Minibinder substitutions at the helical face of an anti-sigma factor antagonist

The binder covers a mostly helical surface on an anti-sigma factor antagonist from Bacteroidota, where leucine, isoleucine, valine and serine side chains lie among charged and amide groups. The structures here are computed, and every effect on binding reflects a prediction about the modelled interface, with nothing measured.

Target sequence: MEELCYFCLKQLFLEFKVENNSNHIIIRCTSDKLDALVAPELKSLFLHHSNNGANAFVVDLENVKYCDSSGLSALLVGNRILKEKEGKLVIFGINPMVQKIIAISQLDTVFNIFENEQIALNNIK

Starting sequence of the 68-residue minibinder: DKEEIYKEAKEAIREMIEVFEEKDLDDEAIDTLISYIMALAEAILKGGSAEEIRRIIRKVRRFIRRFQ

Computed backbone of the complex, before any changes:
């Protein structure tokens, strides 16, 4: 019974890979969609790691081809959590169509978006 | 016409971002706010009709009034 619960819990995090580093956390989306199916998991990761003292997050969206309002809402929630703690959230790997939507929606004034991982890491501090 | 309605849509988006940045919104309010922003942005991107965009702007203005 405990083994089944443990197995089920492990499956809940199949859409994100989390890398704990000494001064930041990298959250890598392995799904090609950041939508209502995965957005709750992303919100939980922001809250969980922030409650455990993390204050710098790097979100890897390079695999993401589609992002809807649920996905963007999760990123906004993460941005607010970290702003309240004077931490930072940076994003990289947004594809051209998603970037166009972000620009028209003016969410580029809210998010810290960078072209690639190295640039995002240079701006986490 | 379309040029004027697109200008109003961009203004409505800007006002919603100001609400997000200045007011303490719960998760449900954030979800509603982003859904309206996305609806306007997608309509602008696809060249949506003035009637469609005007309808969304009316909903946005009602939403924003809750925080004024």
């Amino acid at each position: 019974m405990e083994e089944l619960c443990y197995f089920c819990l492990k499956q809940l995090f199949l859409e994100f890979k989390v890398e704990n580093n000494s001064n930041h956390i990298i959250i890598r989306c392995t799904s090609d969609k950041l939508d209502a199916l995965v957005a709750p998991e992303l919100k939980s990761l922001f809250l969980h790691h922030s409650n455990n003292g993390a204050n710098a997050f790097v979100v890897d969206l390079e695999n993401v081809k589609y992002c809807d309002s649920s996905g963007l809402s999760a990123l906004l929630v993460g941005n607010r959590i970290l702003k309240e703690k004077e931490g930072k959230l940076v994003i990289f790997g947004i594809n051209p169509m998603v970037q166009k939507i972000i620009a028209i929606s003016q969410l580029d004034t809210v998010f810290n978006i960078f072209e690639n991982e190295q640039i995002a890491l240079n701006n986490i501090k | 016409d379309k040029e004027e309605i697109y200008k109003e849509a961009k203004e409505a988006i800007r006002e919603m971002i100001e609400v997000f940045e200045e007011k303490d919104l719960d998760d449900e309010a954030i979800d509603t706010l982003i859904s309206y922003i996305m609806a306007l942005a997608e309509a602008i991107l696809k060249g949506g009709s003035a009637e469609e965009i005007r309808r969304i702007i009316r909903k946005v203005r009602r939403f924003i009034r809750r925080f004024q």

The binder's first helix meets target L76, S105 and Q106. Its second helix lays I30, I34, I37, M38, A41, I44 and L45 across the target helices bearing S69 to R80 and K100 to L107. Binder D27 and D31 form salt bridges with target R80 and K43, respectively. Each design is made from the best sequence so far, called the parent sequence.

If I34L and E42D were made, binding would probably be compromised. Binder I34 rests against target S69, L72, S73, L76 and L107, and leucine keeps all of these but L107. Binder E42 grazes target I101, whereas D42 has no stable partner, and binder I30 loses target V77. Leucine's different branching may fit less well, although the two substitutions are not tested apart. Neither is kept.

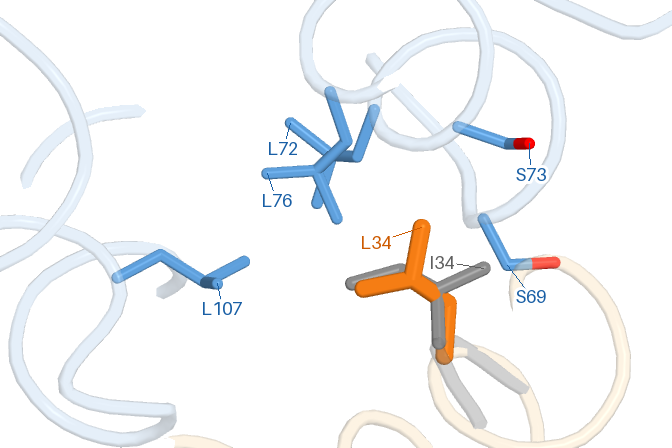
Binder I34L beside target S69, L72, S73, L76 and L107, with the old side chain in gray, the new one in orange and target residues in blue. In every panel, a dashed line is a polar contact in that particular model; the text follows the consensus of the predictions, so the two can differ.

Computationally, the binder carrying R14K, I17Q and L45F binds far less favorably than the parent sequence, which stays. In the parent, binder I17 lies against target Q106, binder R14 brushes that same residue, and binder L45 sits on target K100, I101 and I104. The new design cannot be placed reliably on the target, so contacts do not explain the loss.

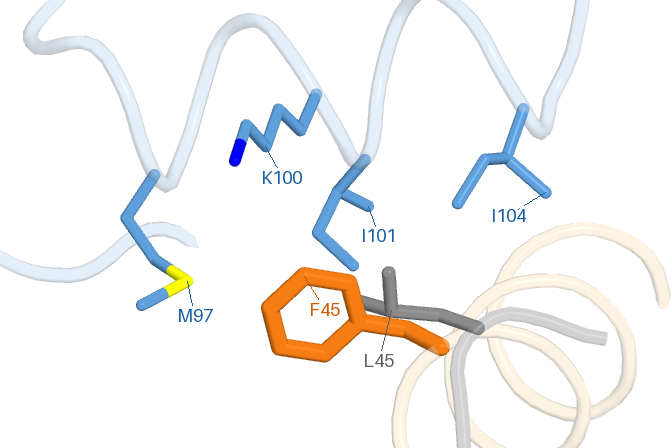
Binder L45F beside target M97, K100, I101 and I104.

K46F on the binder leaves predicted binding about level with the parent sequence and is not retained. Neither lysine nor phenylalanine at this second-helix position holds a contact with the target, so the added hydrophobic ring apparently has nothing to cover. Binder I17 picks up target L107 and V110 without evident benefit.

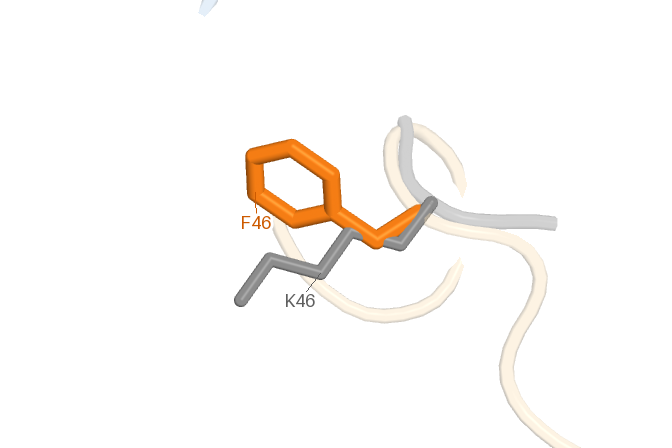
Binder K46F, with no target residue near enough to be drawn.

With E21Q, modelled binding improves, and this design becomes the parent sequence. Both side chains, on the binder's first helix, only skim target K83, T109 and V110, while binder I17 gains target L107 and V110. The same gains accompany K46F, so they are an incomplete explanation. A neutral amide may be easier than a carboxylate to accommodate beside target V110.

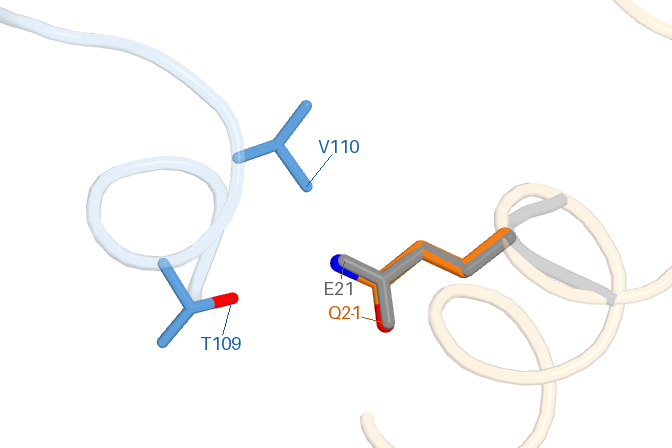
Binder E21Q beside target T109 and V110.

If I13R, D27L and E42R were made, binding would probably be severely weakened, and they are dropped. In the parent, binder I13 lies on target S105 and Q106, while binder D27 and E42 lightly touch target V77 and I101, respectively. No dependable bound arrangement emerges afterward. Putting a long, charged arginine in place of a packed isoleucine is one plausible cause.

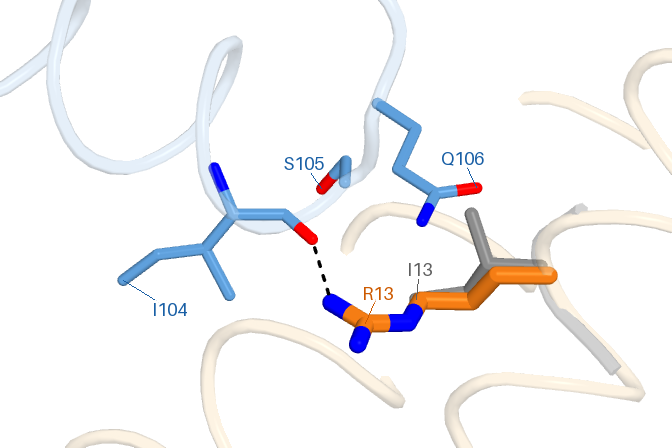
Binder I13R beside target I104, S105 and Q106.

The design carrying F20W, Q21V and L45I is computed to bind much less favorably than the parent sequence and is discarded. Beforehand, binder F20 covers target L76 and V110, binder Q21 makes only glancing contacts, and binder L45 meets target K100, I101 and I104. Changing side-chain shapes on both helices may spoil the fit, but the new complex is too uncertain to show how.

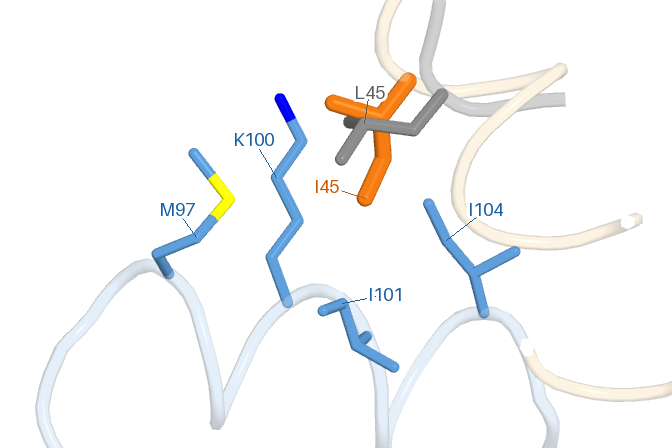
Binder L45I beside target M97, K100, I101 and I104.

F20Y, S35K and G48A on the binder raise predicted binding, and all three carry forward. Binder Y20 keeps the ring contacts with target L76 and V110 and adds hydrogen bonds to target N79 and the backbone of target L76. Binder position 35 still just brushes target S69, and loop position 48 has no lasting contact. Tyrosine seems suited to a hydrophobic patch with polar groups at its edge.

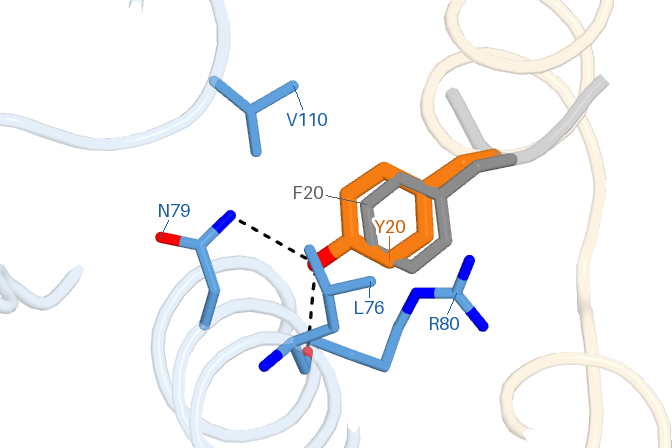
Binder F20Y beside target L76, N79, R80 and V110.

With the reversal Y20F alone, modelled binding deteriorates, so tyrosine stays. Phenylalanine still rests on target L76 but loses the hydrogen bonds and the contact with target V110. Binder Q21 also loses its backbone hydrogen bond to target K83. This isolates the tyrosine hydroxyl as useful in this parent sequence.

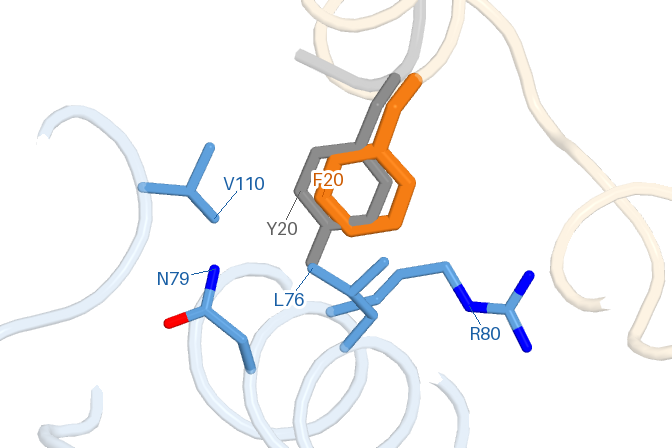
Binder Y20F beside target L76, N79, R80 and V110.

If K23M were made, binding would probably be about unchanged, and the parent sequence stands. Neither side chain at this binder loop position engages the target consistently, which may be why removing the charge matters little.

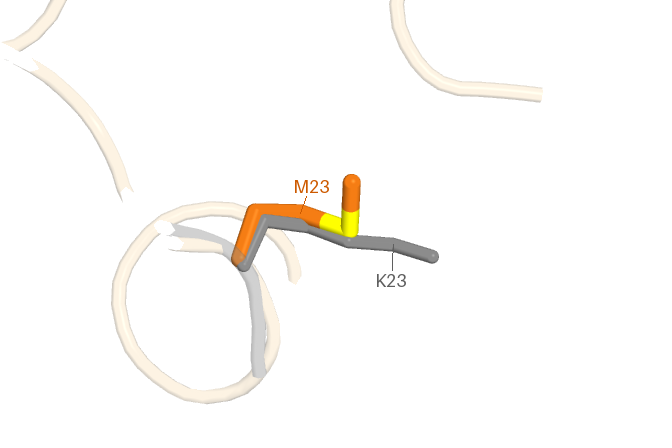
Binder K23M, with no target residue close enough to appear.

Computationally, the binder carrying D24N and I37V binds more favorably than the parent sequence and replaces it. Binder V37 keeps isoleucine's contact with target S105. In the binder loop, D24 grazes target R80, and N24 grazes target R80 and E84. Binder Q21 now settles against target V110 and hydrogen bonds to the backbone of target T109. Asparagine may relieve repulsion from target E84, which is close to binder D24 in the starting model, but either substitution could be responsible.

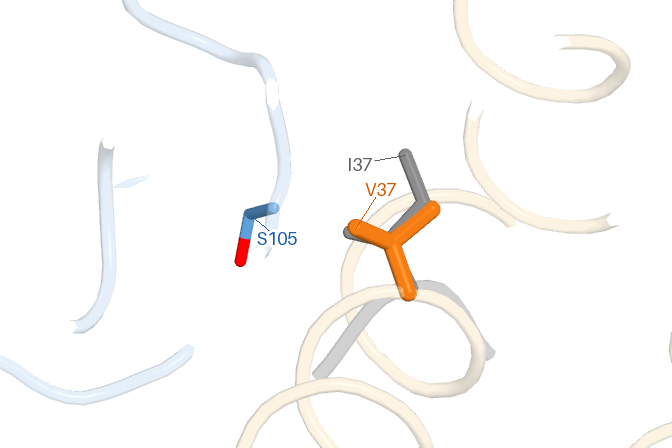
Binder I37V beside target S105.

I17Y, L25R and K35Q on the binder lower predicted binding sharply and are rejected. In the parent, binder I17 lies against target Q106 and L107, the backbone of binder L25 hydrogen bonds to target R80, and binder K35 skims target S69. The design yields no trustworthy placement, so crowding by tyrosine and repulsion between the new arginine and target R80 remain conjectures.

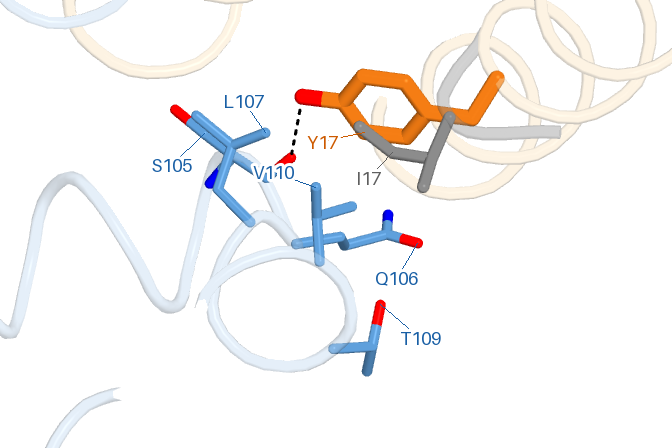
Binder I17Y beside target S105, Q106, L107, T109 and V110.

With I34Y, modelled binding deteriorates greatly, and the parent sequence is kept. Tyrosine touches the same target residues as isoleucine: S69, L72, S73, L76 and L107. The losses appear on the binder's first helix, where I17 leaves target L107 and Q21 loses its hold on target T109 and V110. The large ring may wedge that helix away from the surface.

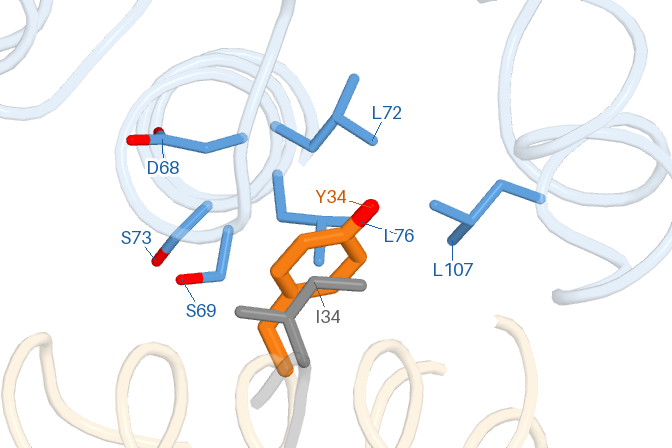
Binder I34Y beside target D68, S69, L72, S73, L76 and L107.

If L25Q were made, binding would probably suffer, so leucine stays in the loop. Glutamine replaces leucine's backbone hydrogen bond to target R80 with one of its own, and the backbones of binder Y20 and K23 also bond to that arginine. However, target R80 loses its salt bridge with binder D27 and its packing with binder I30, and binder Q21 loses its bond to target K83. The extra hydrogen bonds apparently do not repay what they displace.

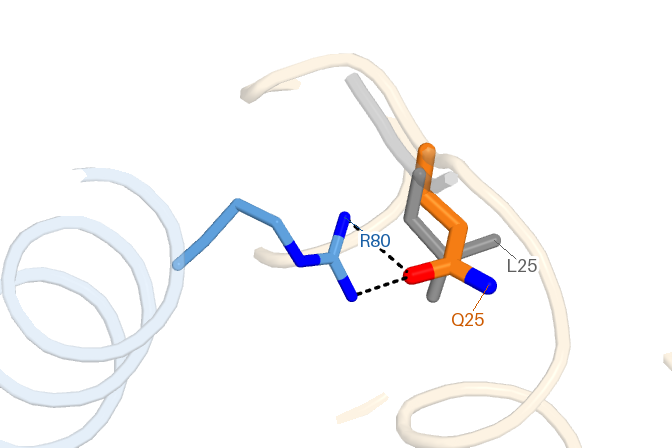
Binder L25Q beside target R80.

The design carrying K10L, I34A and A43G is computed to bind more favorably and becomes the parent sequence. Binder position 10 keeps its backbone hydrogen bond to target Q106, and binder position 43 remains without a stable contact. Binder A34 retains target S69, L72 and S73 but gives up L76 and L107, while binder Q21 loses its hydrogen bonds to target K83 and T109. These contacts do not explain the gain. A small residue at position 34 might let the helix seat more easily, though alanine is not tested alone.

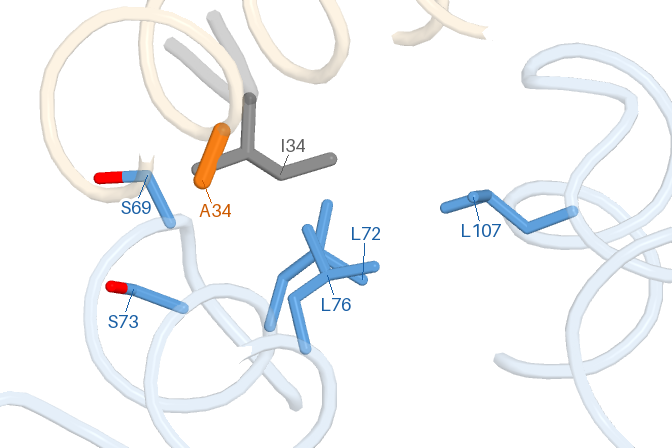
Binder I34A beside target S69, L72, S73, L76 and L107.

I30M on the binder leaves predicted binding roughly flat and is not adopted. Isoleucine on the second helix touches target S73, L76, V77 and R80, while methionine keeps only L76 and V77, and binder Q21 loses target V110. Covering the hydrophobic pair may be this position's main job.

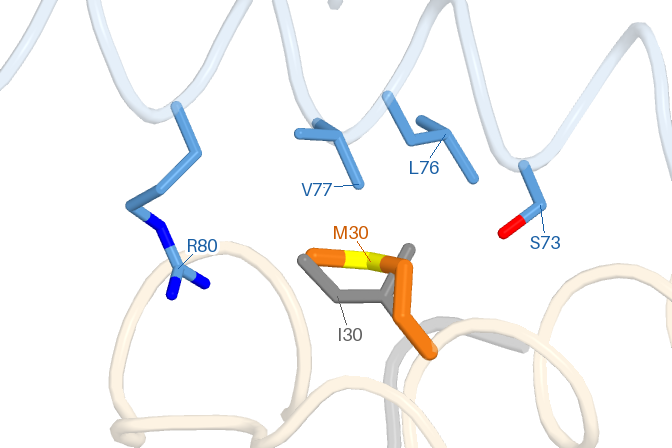
Binder I30M beside target S73, L76, V77 and R80.

With Y20F, L25V and E42L, modelled binding holds about steady, and the parent sequence remains. Binder F20 lacks tyrosine's hydrogen bonds but lies against target L76, N79, R80 and V110. Binder V25 preserves the backbone bond to target R80, binder L42 turns a glancing contact with target I101 into packing, and binder Q21 regains its backbone bond to target K83. These gains may offset the missing hydroxyl.

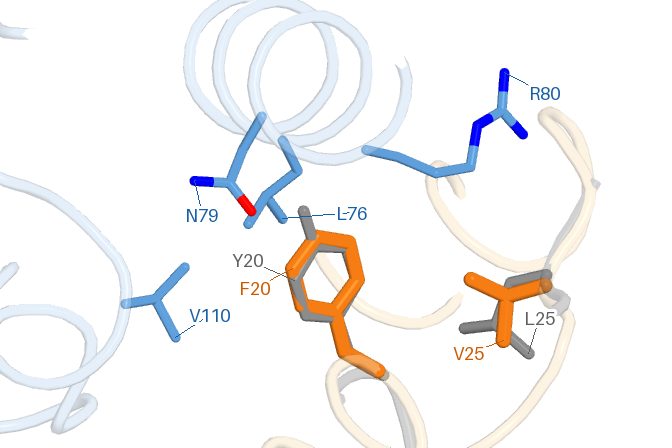
Binder Y20F and L25V beside target L76, N79, R80 and V110.

If I30S, D31T and A34L were made, binding would probably be badly compromised, and they are not kept. Binder S30 merely brushes target L76, giving up isoleucine's broad packing. Binder T31 rests on target S73 without aspartate's hydrogen bond to it or salt bridge to target K43. Binder L34 reaches target L76 and L107, binder D27 gains target V77, and binder I17 trades target L107 for V110. Binder L10 and Y20 lose hydrogen bonds to target Q106 and L76, respectively. Lost packing, lost charge pairing and added bulk could all contribute.

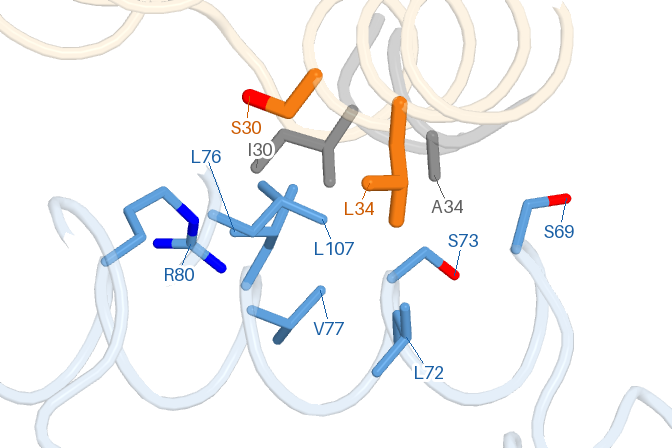
Binder A34L and I30S beside target S69, L72, S73, L76, V77, R80 and L107.

The best design overall carries K10L, F20Y, E21Q, D24N, I34A, S35K, I37V, A43G and G48A. It is predicted to bind far better than the starting sequence, and its interface is modelled with confidence.

Final sequence: DKEEIYKEALEAIREMIEVYQEKNLDDEAIDTLAKYVMALAEGILKGASAEEIRRIIRKVRRFIRRFQ

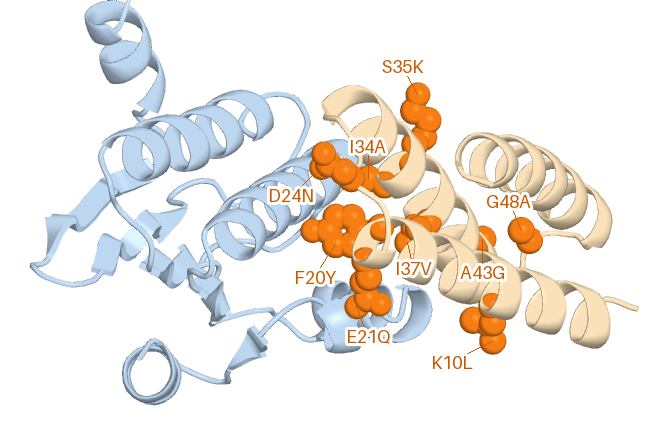
The whole final complex, with the target in pale blue, the binder in pale orange and side chains that differ from the start as orange spheres.

Against this target, the predictions favor a hydrophobic binder face with well-placed polar groups. On the first helix, I13 and I17 cover target S105 to L107, tyrosine at 20 combines packing with hydrogen bonds around target L76 and N79, and glutamine is preferred to glutamate at 21. In the loop, the favored design has neutral N24 and an aliphatic residue at 25 whose backbone bonds to target R80. On the second helix, it has D27 and D31 opposite target R80 and K43, a sizeable hydrophobic residue at 30 over target L76 and V77, and compact A34 and V37. Binder M38, A41, I44 and L45 extend the nonpolar face over target I101 and I104.

The predictions most directly disfavor tyrosine at binder position 34, glutamine at 25 and an uncompensated loss of the hydroxyl at 20. Leucine at 34, polar replacements at 13, 17 or 30, and changes to D31 or L45 also call for caution, although that evidence comes only from combined substitutions.